# A minibinder against an ASCH domain

The target was an ASCH domain-containing protein from Terriglobales, and the sequence used may represent just one domain of it. Its binding site spanned strands and loops, with hydrophobic side chains near the amino terminus and several arginines around them.

Target sequence: MGLYNFQKRFVPDILAGRKRHTIRAERAHPDVPGNTLHLYTGLRQKGAKLLMRVCCTKVENIRISLNGVITVDDIALSNDECEQLARRDGFLGRRSFMAFWKGRLPFEGHIIHWKFEGKQ

Starting binder, 72 residues: QQEEDEFIDRLVRIILEFLEEDEERPGDPGADGGLSDEEIERRLRELFSQGRPRSEDEAIEVLDRYAERLSQ

Predicted starting complex, target first:
């Protein structure tokens, strides 16, 4: 079941196609490339909204250590790669990204990517 | 029936787990607009009891209709 709920702050970036992945803990039945993902906002509130349905294109493993080292598929990211990951994930940069993760580290999970189906 | 009720129970638990792990934790400072887990569970059970999904794909379709109705 490819259901993903997002904070409202990410909605503009998702709808614009600027945010095309999300970082989540492993699920019992993880999504794989080809699966349909249902992107929602507000499921814990009265204003629940389906944003879009998208196709999963890639799933990567991610680890974030207590010291803030980010490892994707067993390869540690450079400082520039961390900044790029943070921005693609909908944050201003690494600093705001790591602030979001404060209190949630160490983290192990997946980066789930999707294809943005813009207008043809 | 008991099998349908057990399936609905499983769907509700799965969705609640997704909400627990997602980026949509109750988060706005001073905001009390978030629904409790009990309220969300009650709404999902009502929705699925009326929609009567027979698969996870059907359950998502039922949820998609519910979300549109609430976003008015």

Every structure here was computed, and each effect on binding reflects a prediction model's assessment of the interface, with nothing measured.

At the outset, binder helices 1 and 3 covered the target's Met1 and Leu3, while helix 2 and the loop before it met the target's Arg44. Each trial altered the parent sequence, meaning the best design up to that point.

## The helical face and the loop after helix 1

Trial 1 combined F18D, E21R and L63P, and the mutant was predicted to bind far less avidly than the parent sequence. In helix 1, Phe18 had covered target Met1, Leu3 and Arg27, and Glu21 had paired with that arginine. In helix 3, Leu63 had rested on target Leu3 and Tyr40. The mutant could not be placed reliably. A buried charge, a reversed charge and a helix-breaking proline were all plausible causes.

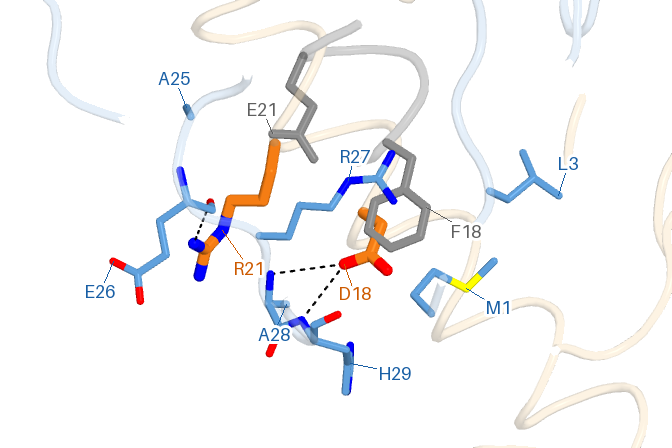
F18D and E21R near target Met1, Leu3 and Arg27, with old side chains gray, new ones orange and target residues blue. Here and below, any dashes link polar atoms that lie close in one sampled model; a bond that most other predictions lack is treated as absent in the text.

In trial 2, predicted binding with E23S worsened. The loop glutamate had lain against target Phe10 and Phe100 and hydrogen-bonded through its backbone to target Gln7. Serine removed a charge close to the target's Asp89, but it gave no dependable pose, leaving the cause unclear.

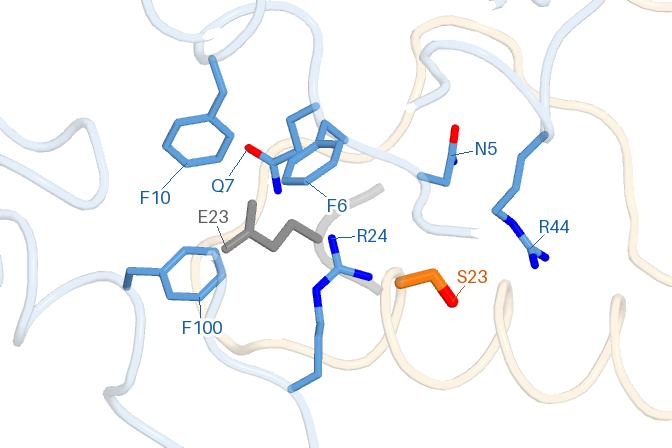
E23S laid onto the earlier pose, near target Gln7, Phe10 and Phe100.

G34Y, in trial 3, strengthened modelled binding. The loop glycine had only grazed target Arg44 and Gln45, whereas tyrosine lay against Arg44 and hydrogen-bonded to it. Binder Glu68 also gained a salt bridge to target Arg53. Giving the long arginine side chain a surface to rest on probably helped, and the change was kept.

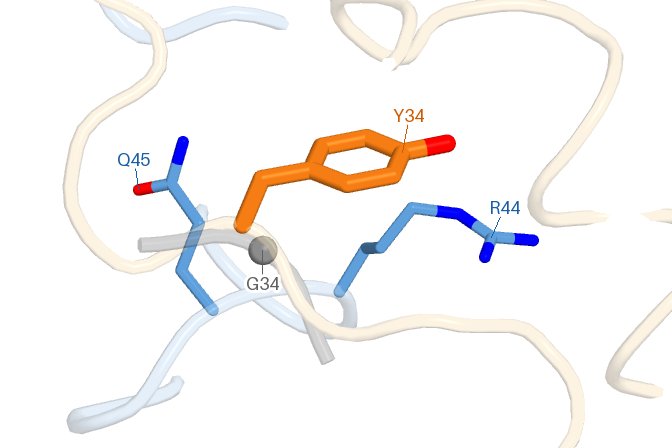
G34Y beside target Arg44 and Gln45.

The E24S mutant of trial 4 was expected to bind less avidly than the new parent sequence. Neither side chain did more than brush the target from this loop position, so local contacts explained little. Elsewhere, binder Ile15 and Leu35 came away from target Leu3 and Gln45, respectively.

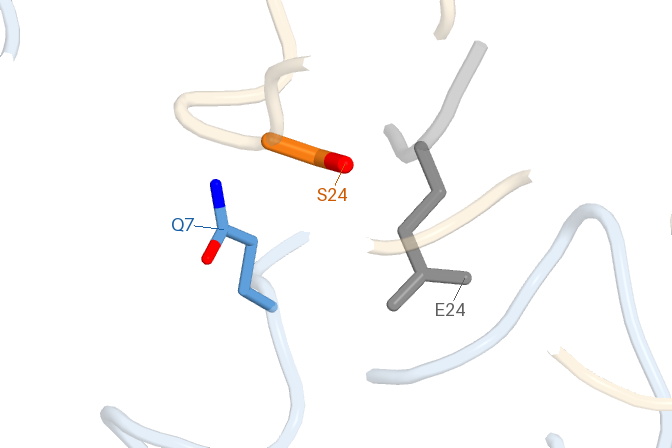
E24S near target Gln7, with the old binder laid onto the new pose.

Computed binding with E68D worsened in trial 5. From helix 3, Glu68 had reached target Leu50 and formed a salt bridge with Arg53. Aspartate kept the charge but lost the bridge and scarcely met the leucine, suggesting that it was too short.

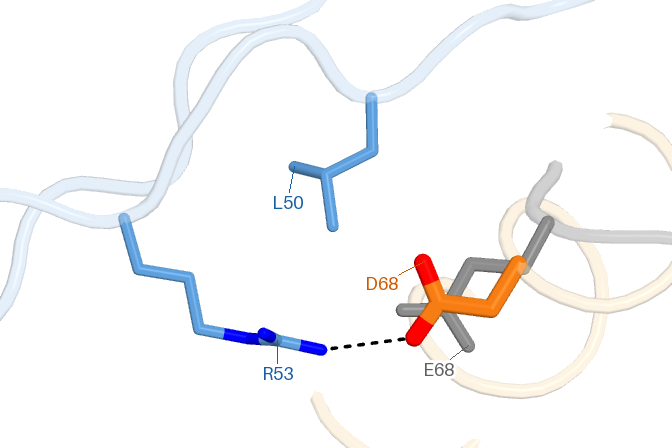
E68D beside target Leu50 and Arg53.

In trial 6, F18R, E24L and D64Y together left predicted binding about unchanged, and the parent sequence stayed. The binder shifted, with its Arg18 bonding to the backbone of target Ala28 and His29 despite the like charge of nearby Arg27, and its Leu24 meeting target Arg104. In helix 3, Tyr64 gave up the aspartate's polar bonds to target His38, Tyr40 and Arg53 for contacts around Met1, Gly2 and Leu3. Gains and losses apparently cancelled.

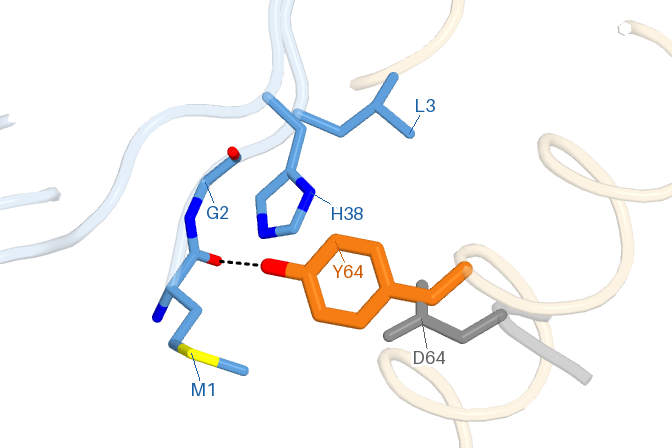
D64Y among target Met1, Gly2, Leu3 and His38, with the old binder laid onto the new pose.

The F18I mutant of trial 7 was predicted to bind far more avidly, and it became the parent sequence. Isoleucine touched the same target residues as phenylalanine had: Met1, Leu3 and Arg27. Around it, however, binder Ile14 and Ile60 settled onto target Met1, and binder Glu56 reached target His29. The smaller hydrophobic side chain may have let both helices seat more closely.

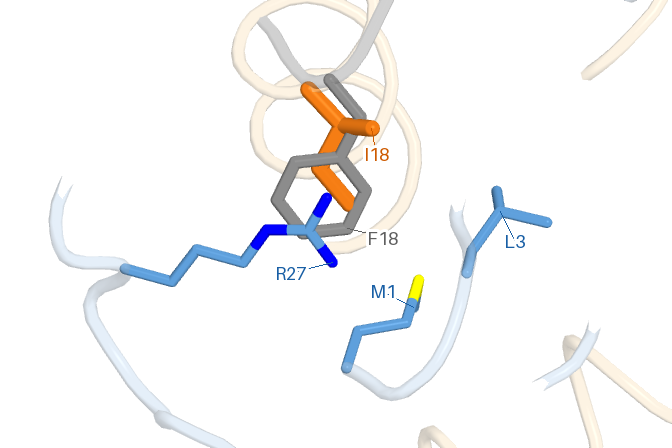
F18I against target Met1, Leu3 and Arg27.

In trial 8, modelled binding with I18E, L19F and E24K worsened. In a shifted pose, binder Glu18 bonded to the target's amino-terminal backbone and paired with Arg27, Phe19 leaned on target Leu3 and Leu43, and Lys24 left target Gln7 for Arg104. Meanwhile, binder Ile15 lost target Leu3 and binder Asp22 lost target Asn5. The new polar bonds seemingly did not repay the rearrangement, though no single change could be blamed.

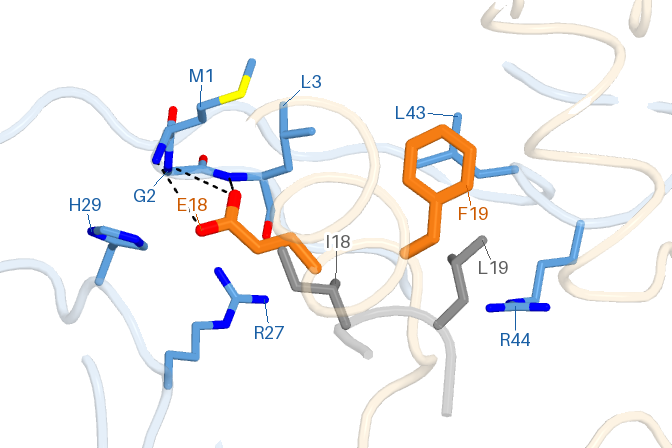
I18E and L19F near target Met1, Leu3, Arg27 and Leu43.

E24P, in trial 9, left computed binding essentially unchanged and was not adopted. The glutamate had rested on target Gln7, while proline made no lasting contact. That contact therefore looked dispensable. Since serine had fared worse here in an earlier background, proline's rigidity may have offered some compensation.

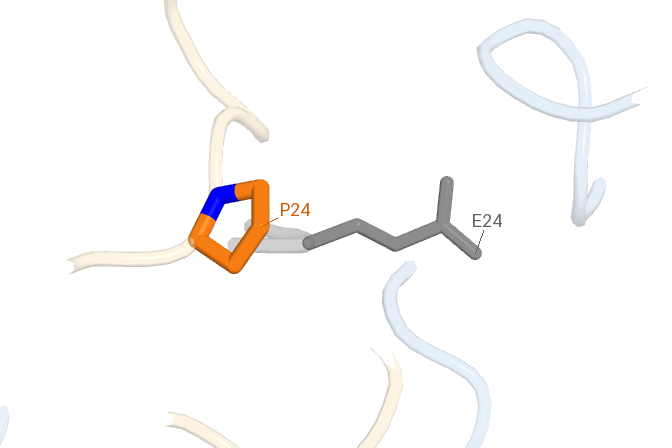
E24P, with the old binder laid onto the new pose and no target residue close enough to draw.

## Around the target's Met1, Leu3 and Leu43

Trial 10 introduced Q1S, D22S and L63V, and the mutant was expected to bind more avidly than the parent sequence. Binder position 1 had no stable contact before or after, and Ser22, at the end of helix 1, preserved the hydrogen bond to target Asn5. Val63 still sat on target Leu3, Tyr40 and Leu43, while binder Tyr66 and Ala67 newly reached target Leu43 and Ala48. Valine may have let helix 3 approach more closely, but it was not tested alone. All three changes were carried forward.

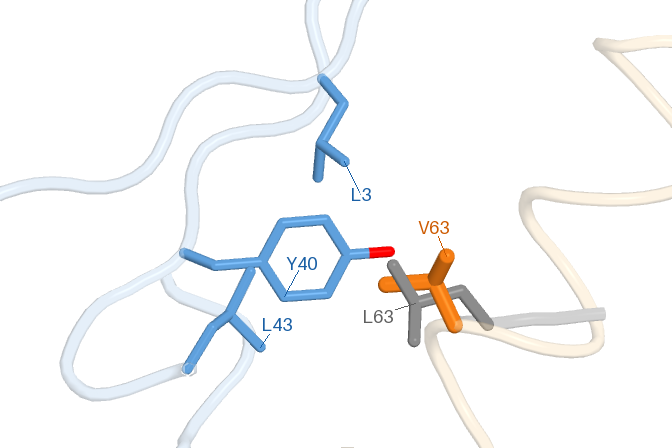
L63V against target Leu3, Tyr40 and Leu43.

Predicted binding with I15V, L19V and E56R worsened sharply in trial 11. In helix 1, Ile15 had covered target Met1 and Leu3, and Leu19 had covered target Asn5, Leu43 and Arg44. In helix 3, Glu56 had bonded to the backbone of target Met1. No trustworthy pose emerged, so thinner packing and the charge reversal both remained suspects.

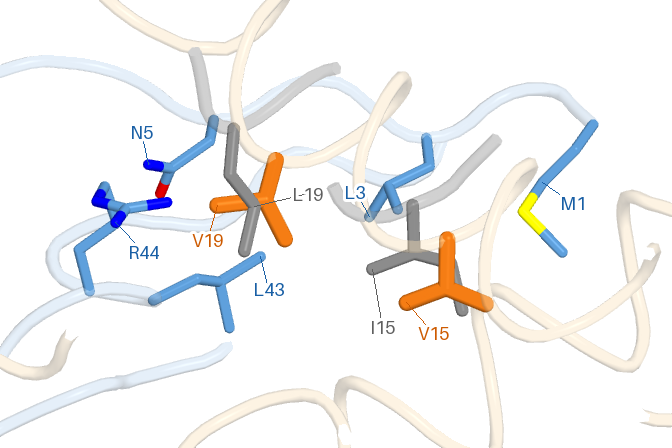
L19V and I15V laid onto the earlier pose, near target Met1, Leu3, Asn5 and Leu43.

In trial 12, L19F, E24K and E56R greatly weakened modelled binding. In this parent sequence, Glu24 had hydrogen-bonded to target Asn5, Gln45 and the backbone from Gly42 to Arg44, whereas lysine made only a backbone bond to target Arg104. Binder Phe19 reached target Leu3 as Ile15 lost it, and Arg56 traded the bond to target Met1 for one to His29. Any of these could have contributed.

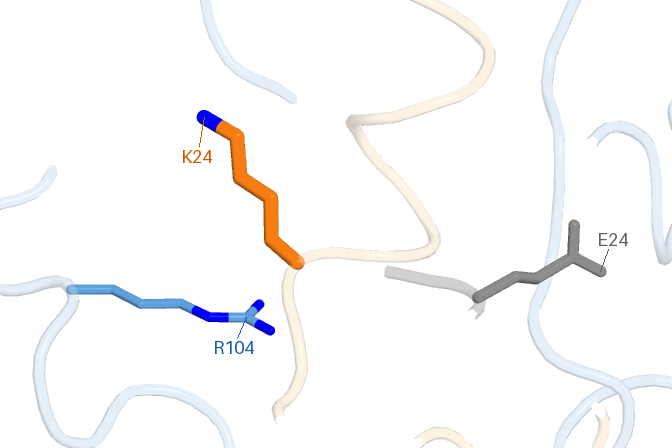
E24K near target Arg104, with the old binder laid onto the new pose.

Trial 13 isolated I15V, and the mutant was predicted to bind less avidly than the parent sequence. Valine lost target Leu3 and only skimmed Met1. The single methyl group that distinguishes isoleucine apparently mattered for reaching this hydrophobic patch.

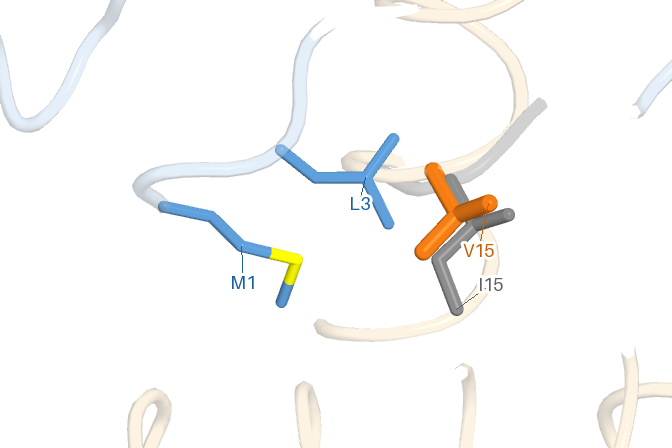
I15V beside target Met1 and Leu3.

In trial 14, computed binding with E56K worsened greatly. Like arginine before it, lysine stayed against target Met1 but hydrogen-bonded to His29 in place of the Met1 backbone. Binder Glu21 also lost its hold on target Arg24 and Ala25. A carboxylate probably suited the target's amino terminus, where it could accept a hydrogen bond that a basic side chain could not.

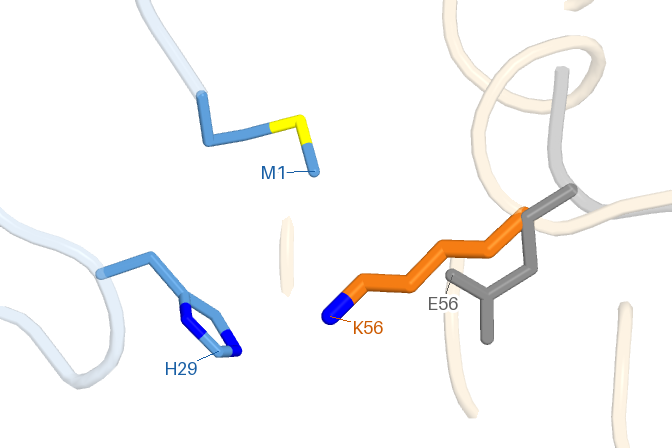
E56K near target Met1 and His29, with the old binder laid onto the new pose.

## The polar rim and the packing beside it

I14E, E23D and Y34R strengthened predicted binding in trial 15, and all entered the parent sequence. In helix 1, Glu14 replaced packing on target Met1 with a bond to its backbone, and Leu11 moved against that methionine. In the loop, Asp23 kept the backbone bond to target Gln7 but formed its salt bridge with Arg44 instead of Arg104. Binder Arg34 still lay against target Arg44, although without the tyrosine's hydrogen bond and with like charges adjacent. The gain belonged to the set, and not every member need have helped.

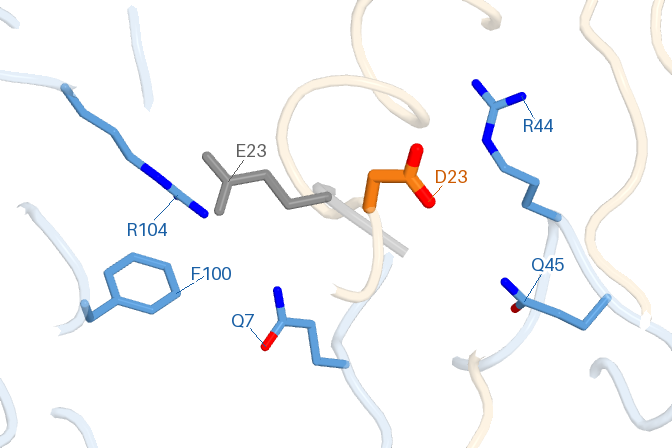
E23D among target Gln7, Arg44, Gln45, Phe100 and Arg104.

The L11V, E14A and E21D mutant of trial 16 was expected to bind less avidly. Each change shortened a helix 1 side chain. Val11 hardly reached target Met1, Ala14 lost the bond to its backbone, and Asp21 held target Ala25 but no longer lay on Arg24. The binder also lost the bonds from its Ser22 and Asp23 to target Asn5 and Arg44. Reduced reach was a reasonable collective explanation.

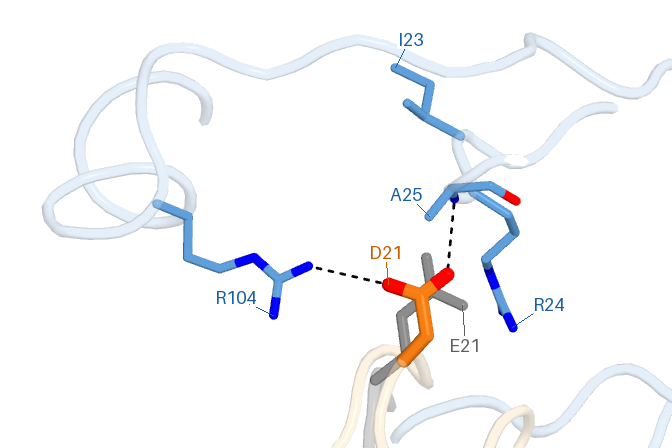
E21D near target Ile23, Arg24, Ala25 and Arg104.

In trial 17, modelled binding with L11G, I60M and S71A worsened markedly. Binder Gly11 no longer touched target Met1. In helix 3, Met60 kept the isoleucine's contacts with target Met1, Leu3 and His38, and position 71 remained at the fringe, near target Gly47 and Ala48. Glycine was the likeliest culprit, since it removed packing and tends to destabilize helices.

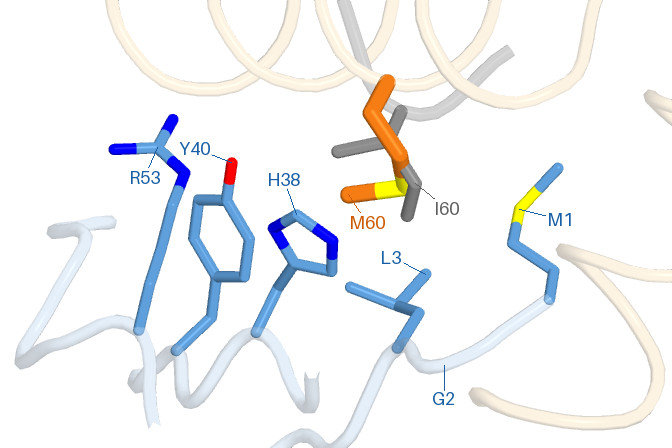
I60M among target Met1, Leu3, His38 and Tyr40.

E24Y, D64E and A67D severely weakened computed binding in trial 18. Binder Glu24 had contacted target Gln7 and the Lys8 backbone, Asp64 had bonded to target Tyr40 and Arg53, and Ala67 had sat just off target Tyr40, Leu43 and Ala48. The mutant had no convincing pose. Bulk in the loop, a longer acid at 64 or a new charge beside nonpolar groups could each have interfered.

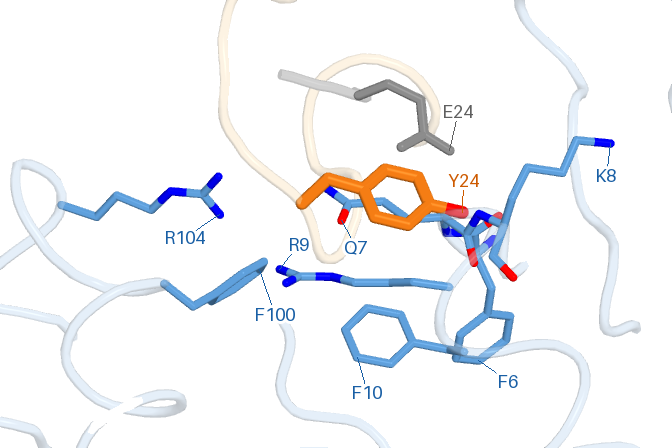
E24Y laid onto the earlier pose, near target Gln7, Lys8, Arg9 and Phe10.

Trial 19 tested I60M alone, and the mutant was predicted to bind about as well as the parent sequence, which was retained. Methionine covered target Met1, Leu3 and His38 as isoleucine had. This tolerance suggested that the loss in trial 17 arose from the accompanying changes, most plausibly L11G.

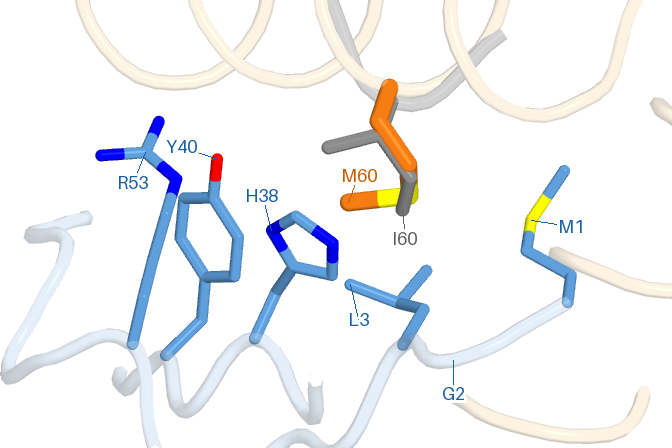
I60M beside target Met1, Leu3 and His38.

## The interface as a whole

The best design came from trial 15 and was predicted to bind far better than the start, with a confidently modelled interface. It carried Q1S, I14E, F18I, D22S, E23D, G34R (by way of tyrosine) and L63V.

Final binder: SQEEDEFIDRLVREILEILEESDERPGDPGADGRLSDEEIERRLRELFSQGRPRSEDEAIEVVDRYAERLSQ

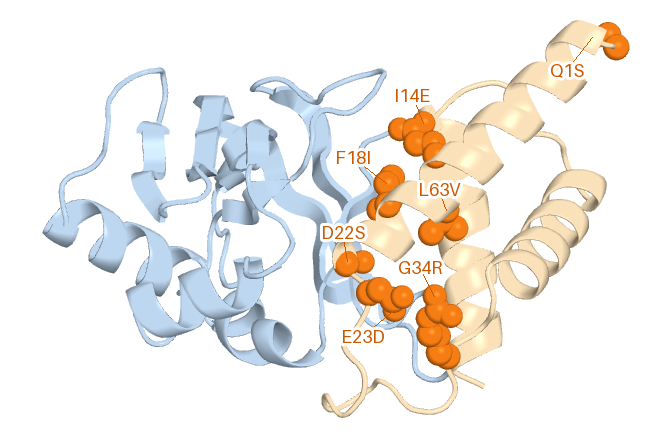
The final complex, with the target pale blue, the binder pale orange and side chains that differ from the start as orange spheres.

The predictions favored an aliphatic surface over the target's Met1, Leu3 and Leu43, supplied by binder Leu11, Ile15, Ile18, Leu19, Ile60 and Val63, with Tyr66 at its edge. Size preferences were specific to each position: isoleucine beat phenylalanine at 18 and valine at 15, while methionine served about equally at 60.

Around that core, they favored acidic binder side chains, with Glu56 and Glu14 at the target's amino terminus, Asp23 and Asp37 at target Arg44, and Asp64 at target Tyr40 and Arg53. Glutamate was preferred to aspartate at binder position 68, and a small hydrogen-bonding residue at 22 suited target Asn5. The target's Arg44 was also held by binder Leu35, Ile40 and a large side chain at 34, where only tyrosine was shown to help on its own.

The clearest things to avoid in the binder were a positive charge at 56, a shorter side chain at 15 and serine at 23 or 24. Glycine at 11, proline at 63 and an acid at 18 also looked unfavorable for predicted binding, though each was tried only alongside other changes.